An arginine at the very end of the target chain is the only loop residue in a binding site otherwise made of helix and strand. The target is a SnoaL-like domain-containing protein from Acrocarpospora, possibly a single domain of it, and the binder is a nanobody. All structures and binding effects described here come from computation, not measurement.

Target sequence: MDLHARYANAIDDGDAEAWARCFTPDGVLRTNRPLEVTGRLALRAFAESWIASRPGPSRHITWHHLVLEAELAGRCSAGLLVTTAEGVSMSYTAVYRDRFERVRAEWLLKERVVAIDRPERWER

Starting nanobody: QVQLQESGGGLVQAGGSLRLSCAASGNILDINNMGWYRQAPGKEREFVAAIIRGLKPAYADSVKGRFTISRDNAKNTVYLQMNSLKPEDTAVYYCASLSKGYWGQGTQVTVSS

Numbering runs sequentially along each chain, with no antibody scheme, and replacements always refer to the binder. The site comprises the target's strand L35 to T38, a helical face from L41 to S53, and the terminal R124. Initially, the binder's CDR2 lies against the helix and reaches R124, CDR3 hydrogen-bonds to the strand, and framework residues Y37 and F47 rest on target L41 and A45. Each mutant is made from, and compared with, the best design so far, called the incumbent.

With L29S, R53E and G101A, predicted binding is improved. Binder positions 29 (CDR1) and 101 (CDR3) have no lasting target contact before or after. In CDR2, R53 lies against target R124, whereas E53 makes no stable contact. Separating like charges may help, but no new contact explains the gain. This mutant becomes the incumbent.

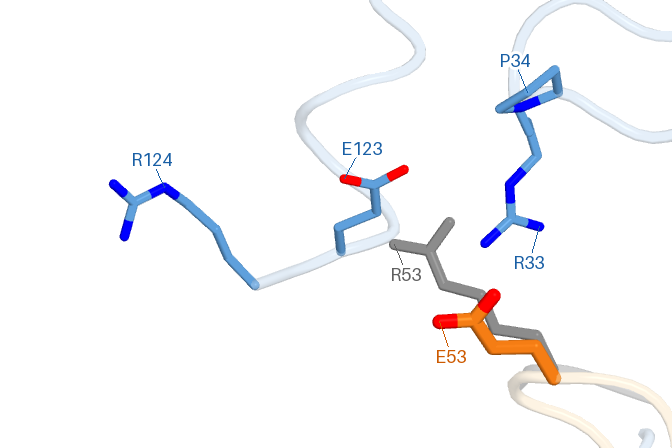
R53E is shown near target E123 and R124, with the old side chain gray, the new one orange and target residues blue. Dashes in these pictures mark polar contacts in a single prediction; the description keeps to bonds found in a majority of the models.

The mutant carrying I52L, P57G and L98I is predicted to bind far worse. No reliable pose is obtained. In the incumbent, I52 rests on target F46 and S49, P57 grazes S49, and L98 touches target A42 while pairing its backbone with T38. Altered branching could spoil either hydrophobic fit, and glycine could loosen CDR2.

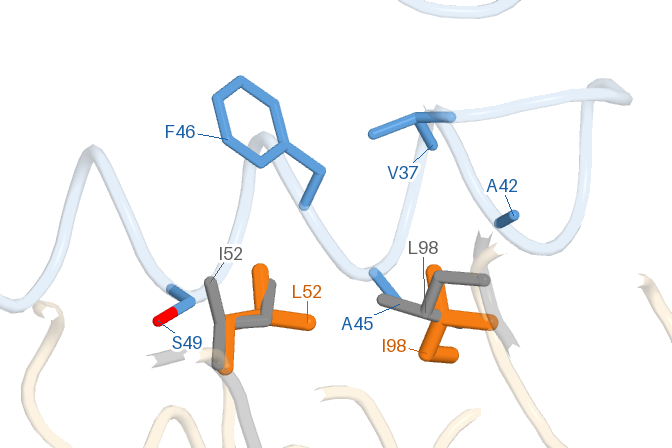
I52L and L98I are shown with target V37, A42, F46 and S49.

S29R, I52F and A101G together reduce predicted binding. Binder positions 29 and 101 still make no lasting contact. F52 keeps the isoleucine's contacts with target F46 and S49 and adds A45. The ring may crowd the helix, although the reversal of G101A could also contribute.

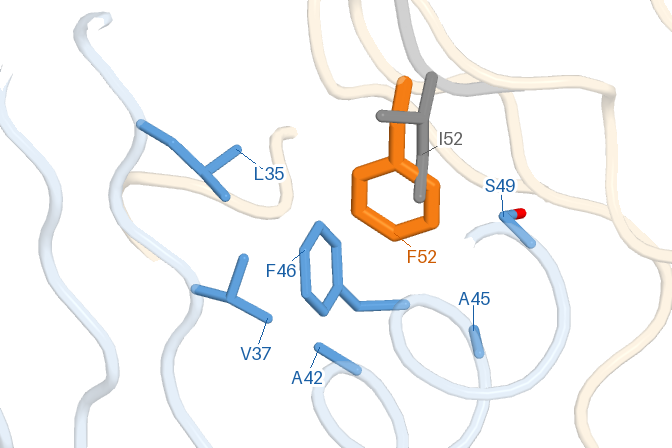
I52F is shown with target A45, F46 and S49.

The single replacement N33E, in CDR1, is expected to give a much weaker binder. N33 only brushes target L35, while E33 lies against it. The binder's W103 gains contact with target L41, but I52 loses S49. Holding a long, charged side chain against a leucine, with no compensating salt bridge, is probably costly.

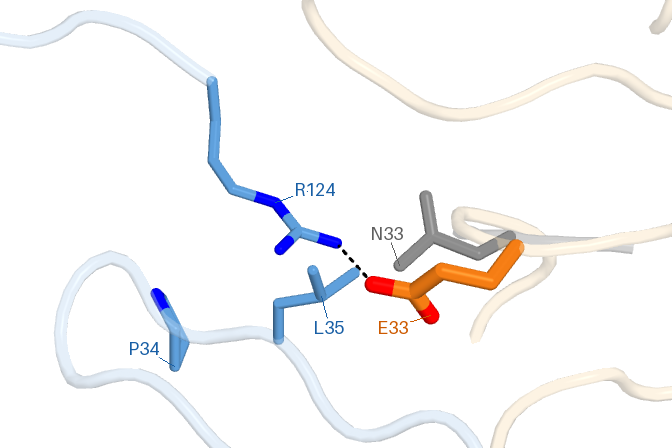
N33E is shown with target P34, L35 and R124.

For S99Y alone, predicted binding is greatly reduced. The incumbent's S99, in CDR3, sits against target E36 and hydrogen-bonds through its backbone to T38. The mutant has no dependable pose, suggesting that a large ring cannot be accommodated where the chains approach so closely.

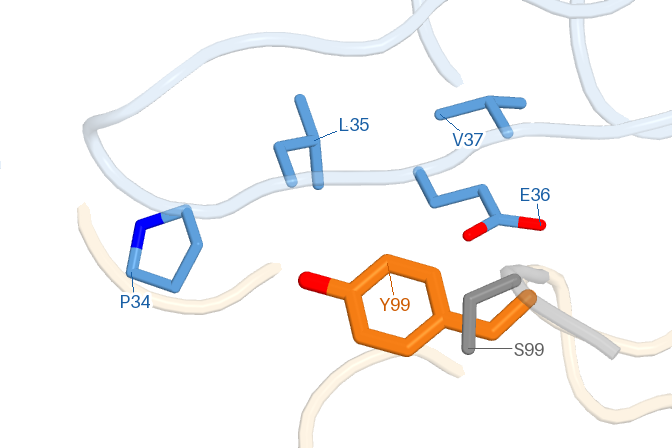
S99Y is shown beside target L35, E36 and V37.

Combining P57H, A58N and S99Y gives a mutant predicted to bind far worse. It cannot be placed with confidence. Larger, polar side chains replace P57, which skims target S49, and A58, which rests on E48 and S49. Since S99Y is damaging by itself, little can be learned about these CDR2 replacements.

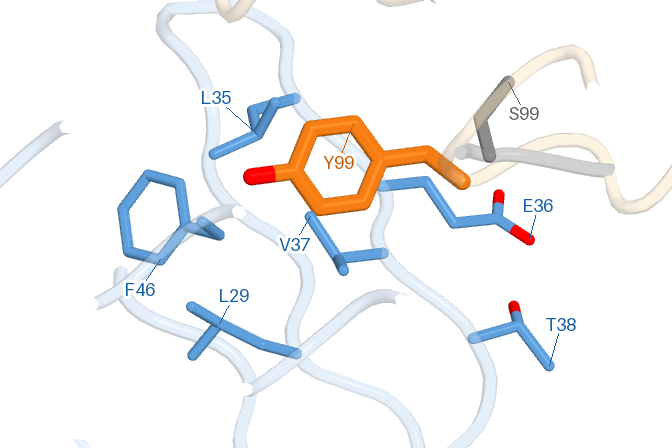
S99Y is shown near target E36, V37 and T38, with the mutant superimposed on the incumbent's pose.

The N33T, L55G and S99T mutant is expected to be a much weaker binder. Its pose is uncertain. In the incumbent, L55 of CDR2 spans target F46, S49, W50 and S53, and glycine leaves no side chain to cover this aromatic patch. That is a plausible cause, though the threonines also add branching near target L35 and E36.

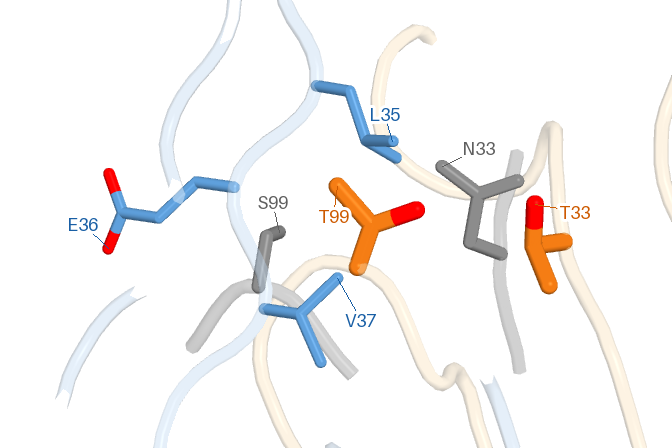
S99T and N33T are shown with target L35, E36 and V37.

When I52F, L55G and K56N are introduced, predicted binding falls sharply. Again no credible pose emerges. Besides enlarging position 52 and removing the leucine, the mutant alters K56, which lies on target A52 and S53 and hydrogen-bonds through its backbone to S49 and S53. Much of CDR2's contact with the helix changes at once, so the effects cannot be separated.

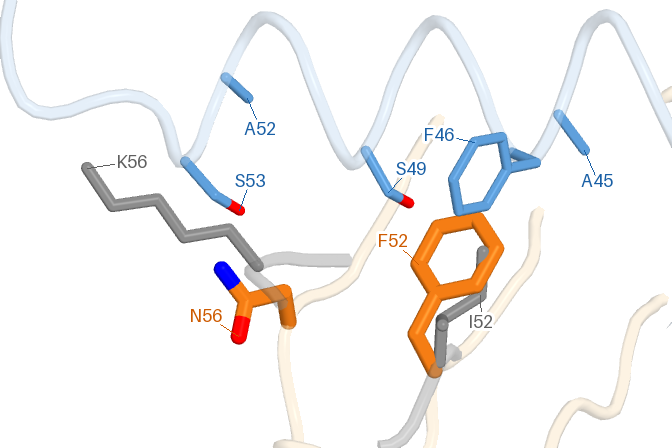
I52F and K56N are shown with target F46, S49, A52 and S53, with the mutant superimposed on the incumbent's pose.

With I52V alone, the nanobody is predicted to bind better. Valine touches target F46 and S49 just as isoleucine does, so the contacts do not explain the gain. Losing a methyl group while keeping the β-branch may let CDR2 settle more comfortably, consistent with the poorer results of mutants containing leucine or phenylalanine here. V52 is carried forward.

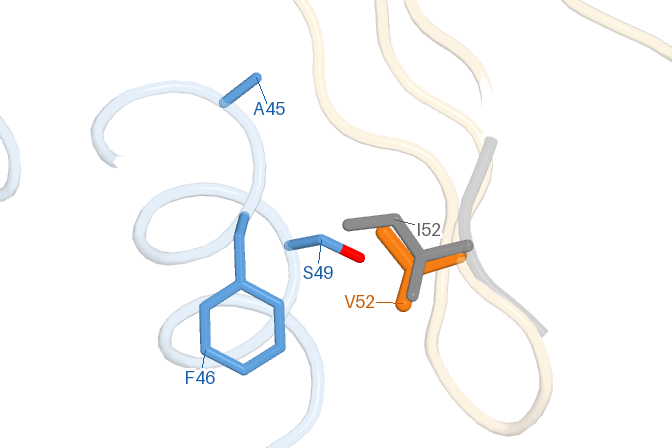
I52V is shown with target A45, F46 and S49.

N33M, L55H and K56E yield what is expected to be a far weaker binder. The mutant has no well-defined pose. Methionine lengthens the side chain near target L35, histidine brings polarity to the leucine's place on S49, W50 and S53, and glutamate reverses the charge beside target S53. Any of these could be responsible.

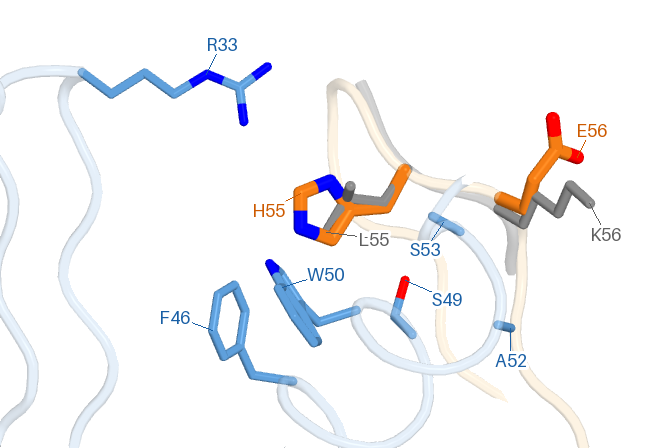
L55H and K56E are shown with target S49, W50, A52 and S53.

Predicted binding is reduced for the L55Y, K56R and A58P mutant. Y55 covers target S49, W50 and S53 and also reaches F46. R56 hydrogen-bonds to the backbone of target A52 and keeps the backbone bond to S53, but not to S49. P58, like alanine, rests on target E48 and S49. Elsewhere, the binder's Y37 gains a hydrogen bond to the backbone of target L41, while its R45 loses L41 and its A50 loses target A45. The bulkier loop may seat the framework less well.

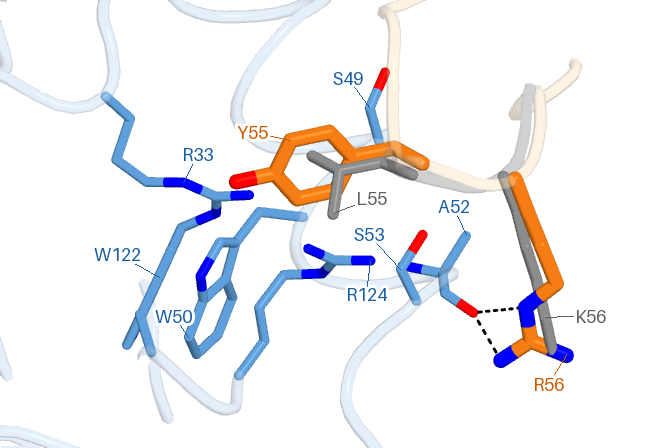
L55Y and K56R are shown with target S49, W50, A52 and S53.

The mutant with I28T, N33D and E53R is expected to be a stronger binder. Position 28, in CDR1, has no lasting contact either way. Where N33 only brushes target L35, D33 forms a salt bridge with target R124. The restored R53 lies against R124 and forms hydrogen bonds with it involving both residues' backbones, and the binder's L98 gains target F46. Aspartate may offset the charge of the adjacent arginines, which would explain why R53 was dispensable earlier. All three replacements enter the incumbent.

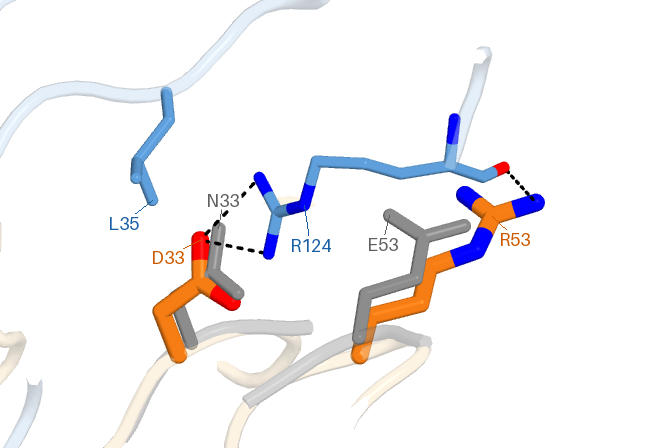
E53R and N33D are shown with target L35 and R124.

S99T on its own is predicted to bind worse. Threonine keeps the serine's contacts with target E36 and T38 and adds a hydrogen bond to the E36 backbone. However, the binder's D33 loses its salt bridge to target R124, and R53 loses its packing and its own backbone's bond there. A local gain at the strand apparently costs more at the terminus.

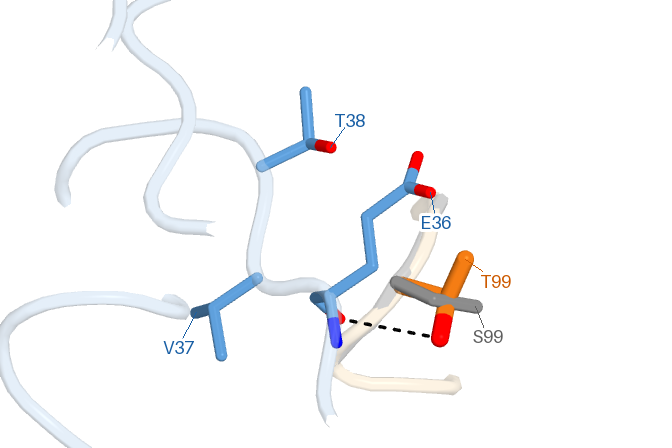
S99T is shown with target E36, V37 and T38.

D33V, L55I and L98K lower predicted binding substantially. No trustworthy pose results. Valine cannot form the salt bridge to target R124, and isoleucine reshapes the contact with F46 and W50. Lysine puts a charge where L98 nestles among target V37, A42 and F46, a hydrophobic spot unlikely to welcome it.

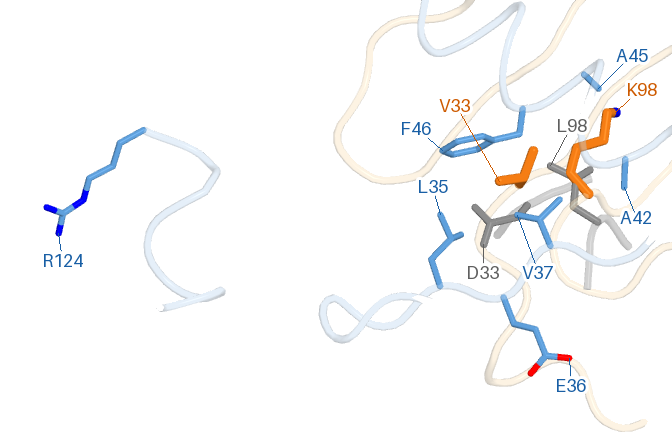
L98K and D33V are shown with target V37, A42, F46 and R124.

A mutant bearing V52F, R53E and K56I is predicted to bind much worse. F52 again reaches target A45 as well as F46 and S49, and E53 gives up the arginine's hold on R124. I56 preserves the lysine's contacts, including the backbone bonds, making it the least obvious culprit. The binder's R45, F47 and A50 lose target L41, E48 and A45, respectively, perhaps because the ring props the framework away.

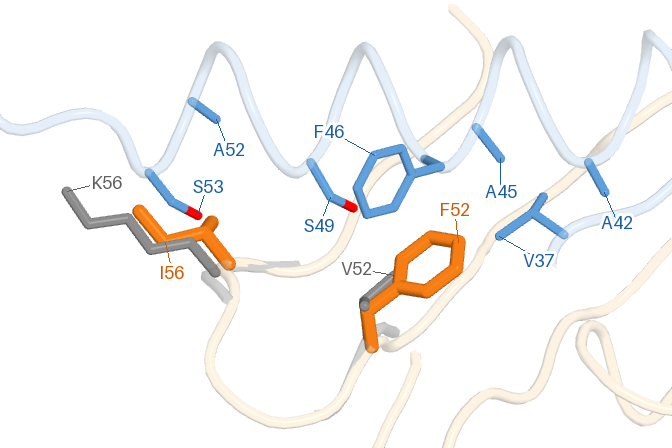
V52F and K56I are shown with target A45, F46, S49, A52 and S53.

With D33M, A50R and L55I, predicted binding is strongly reduced. The pose shifts, and M33 lies on target A45 and F46 instead of pairing with R124. R50, in CDR2, hydrogen-bonds to target S49 where alanine touched A45, and I55 keeps F46 and W50 but loses S49 and S53. The binder's N32 gains a bond to the backbone of target P34, but Y37, R45 and F47 lose contacts with target L41 or R44. The longer side chains probably do not fit the original arrangement.

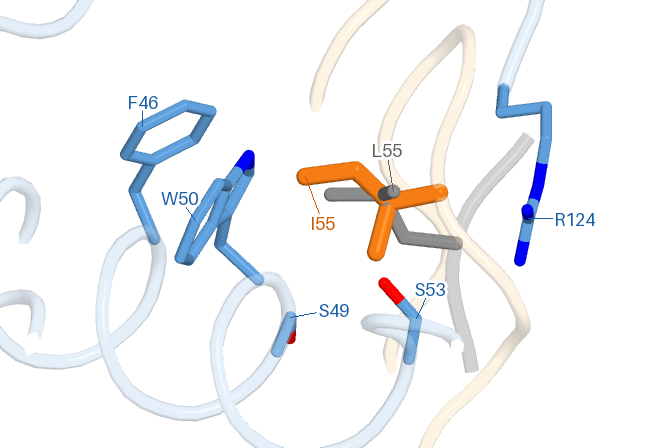
L55I is shown with target F46, S49, W50 and S53.

The S29L, D33N and A101D mutant is expected to be a weaker binder. Binder position 29 stays out of contact, and D101 only grazes target T38. N33 rests on target L35 with no salt bridge, and R53 loses its backbone bond to R124. The binder's F47 and L98 also lose target R44 and F46, respectively. Because asparagine resembles aspartate in size, this supports a role for the charge, without isolating it.

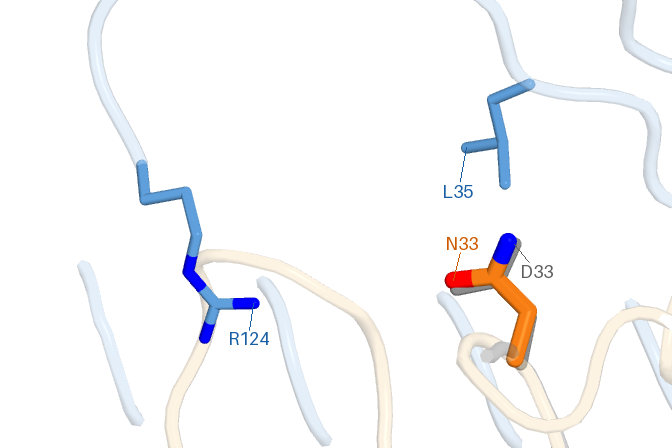
D33N is shown with target L35 and R124.

For A50I, R53T and S99M, predicted binding is greatly reduced. I50 adds target S49 to its contact with A45, while the binder's V52 loses S49 and F47 loses target R44. T53 makes no lasting contact, and the D33 salt bridge to target R124 disappears. M99 lies on target L35 and E36 but lacks the backbone bond to T38. The added packing seems a poor exchange for these polar interactions.

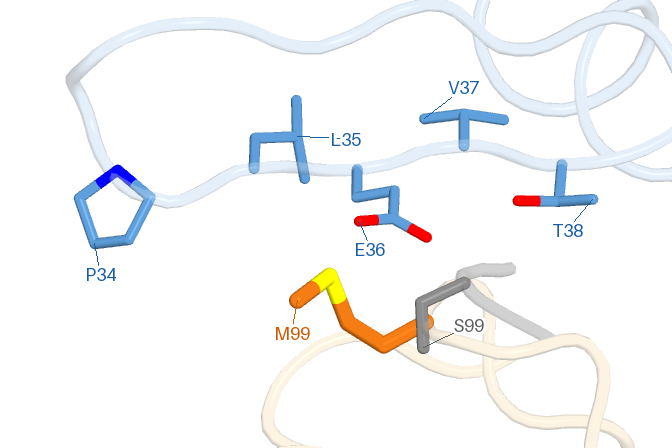
S99M is shown with target L35, E36, V37 and T38.

The best design overall carries I28T, L29S, N33D, I52V and G101A, with R53 as at the start. It is predicted to bind far better than the starting nanobody, and its interface is modelled with confidence.

Final nanobody: QVQLQESGGGLVQAGGSLRLSCAASGNTSDINDMGWYRQAPGKEREFVAAIVRGLKPAYADSVKGRFTISRDNAKNTVYLQMNSLKPEDTAVYYCASLSKAYWGQGTQVTVSS

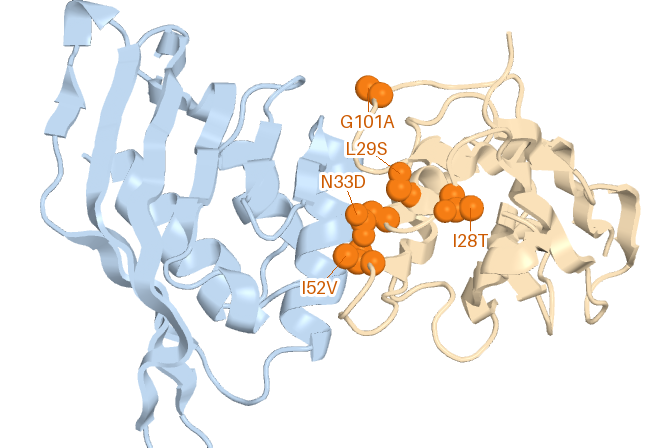
The final complex is shown with the target pale blue, the binder pale orange and side chains that differ from the start as orange spheres.

The predictions favor a binder that holds the target's helix, strand and terminus together. At target R124, they favor aspartate at binder position 33 accompanied by R53; glutamate at 33, tried only alongside E53, fares badly. Along the helix, they favor a compact valine at 52 against target F46 and S49, and leucine at 55 over F46 and W50. The best design also keeps small alanines at 50 and 58 and the backbone hydrogen bonds of K56, while framework residues Y37, R45, F47 and W103 cover target L41 to E48. At the strand, the predictions favor leucine at 98, filling the space among target V37, A42 and F46, and a small serine at 99, with both backbones bonded to T38.

The evidence is clearest at binder positions 33, 52 and 99, where single replacements were tested; elsewhere it rests on combinations or on contacts alone. The predictions argue against bulk at 50, 52 and 99, against removing the side chain at 55 or placing a charge at 98, and against gaining a local contact at the expense of the rest of the interface.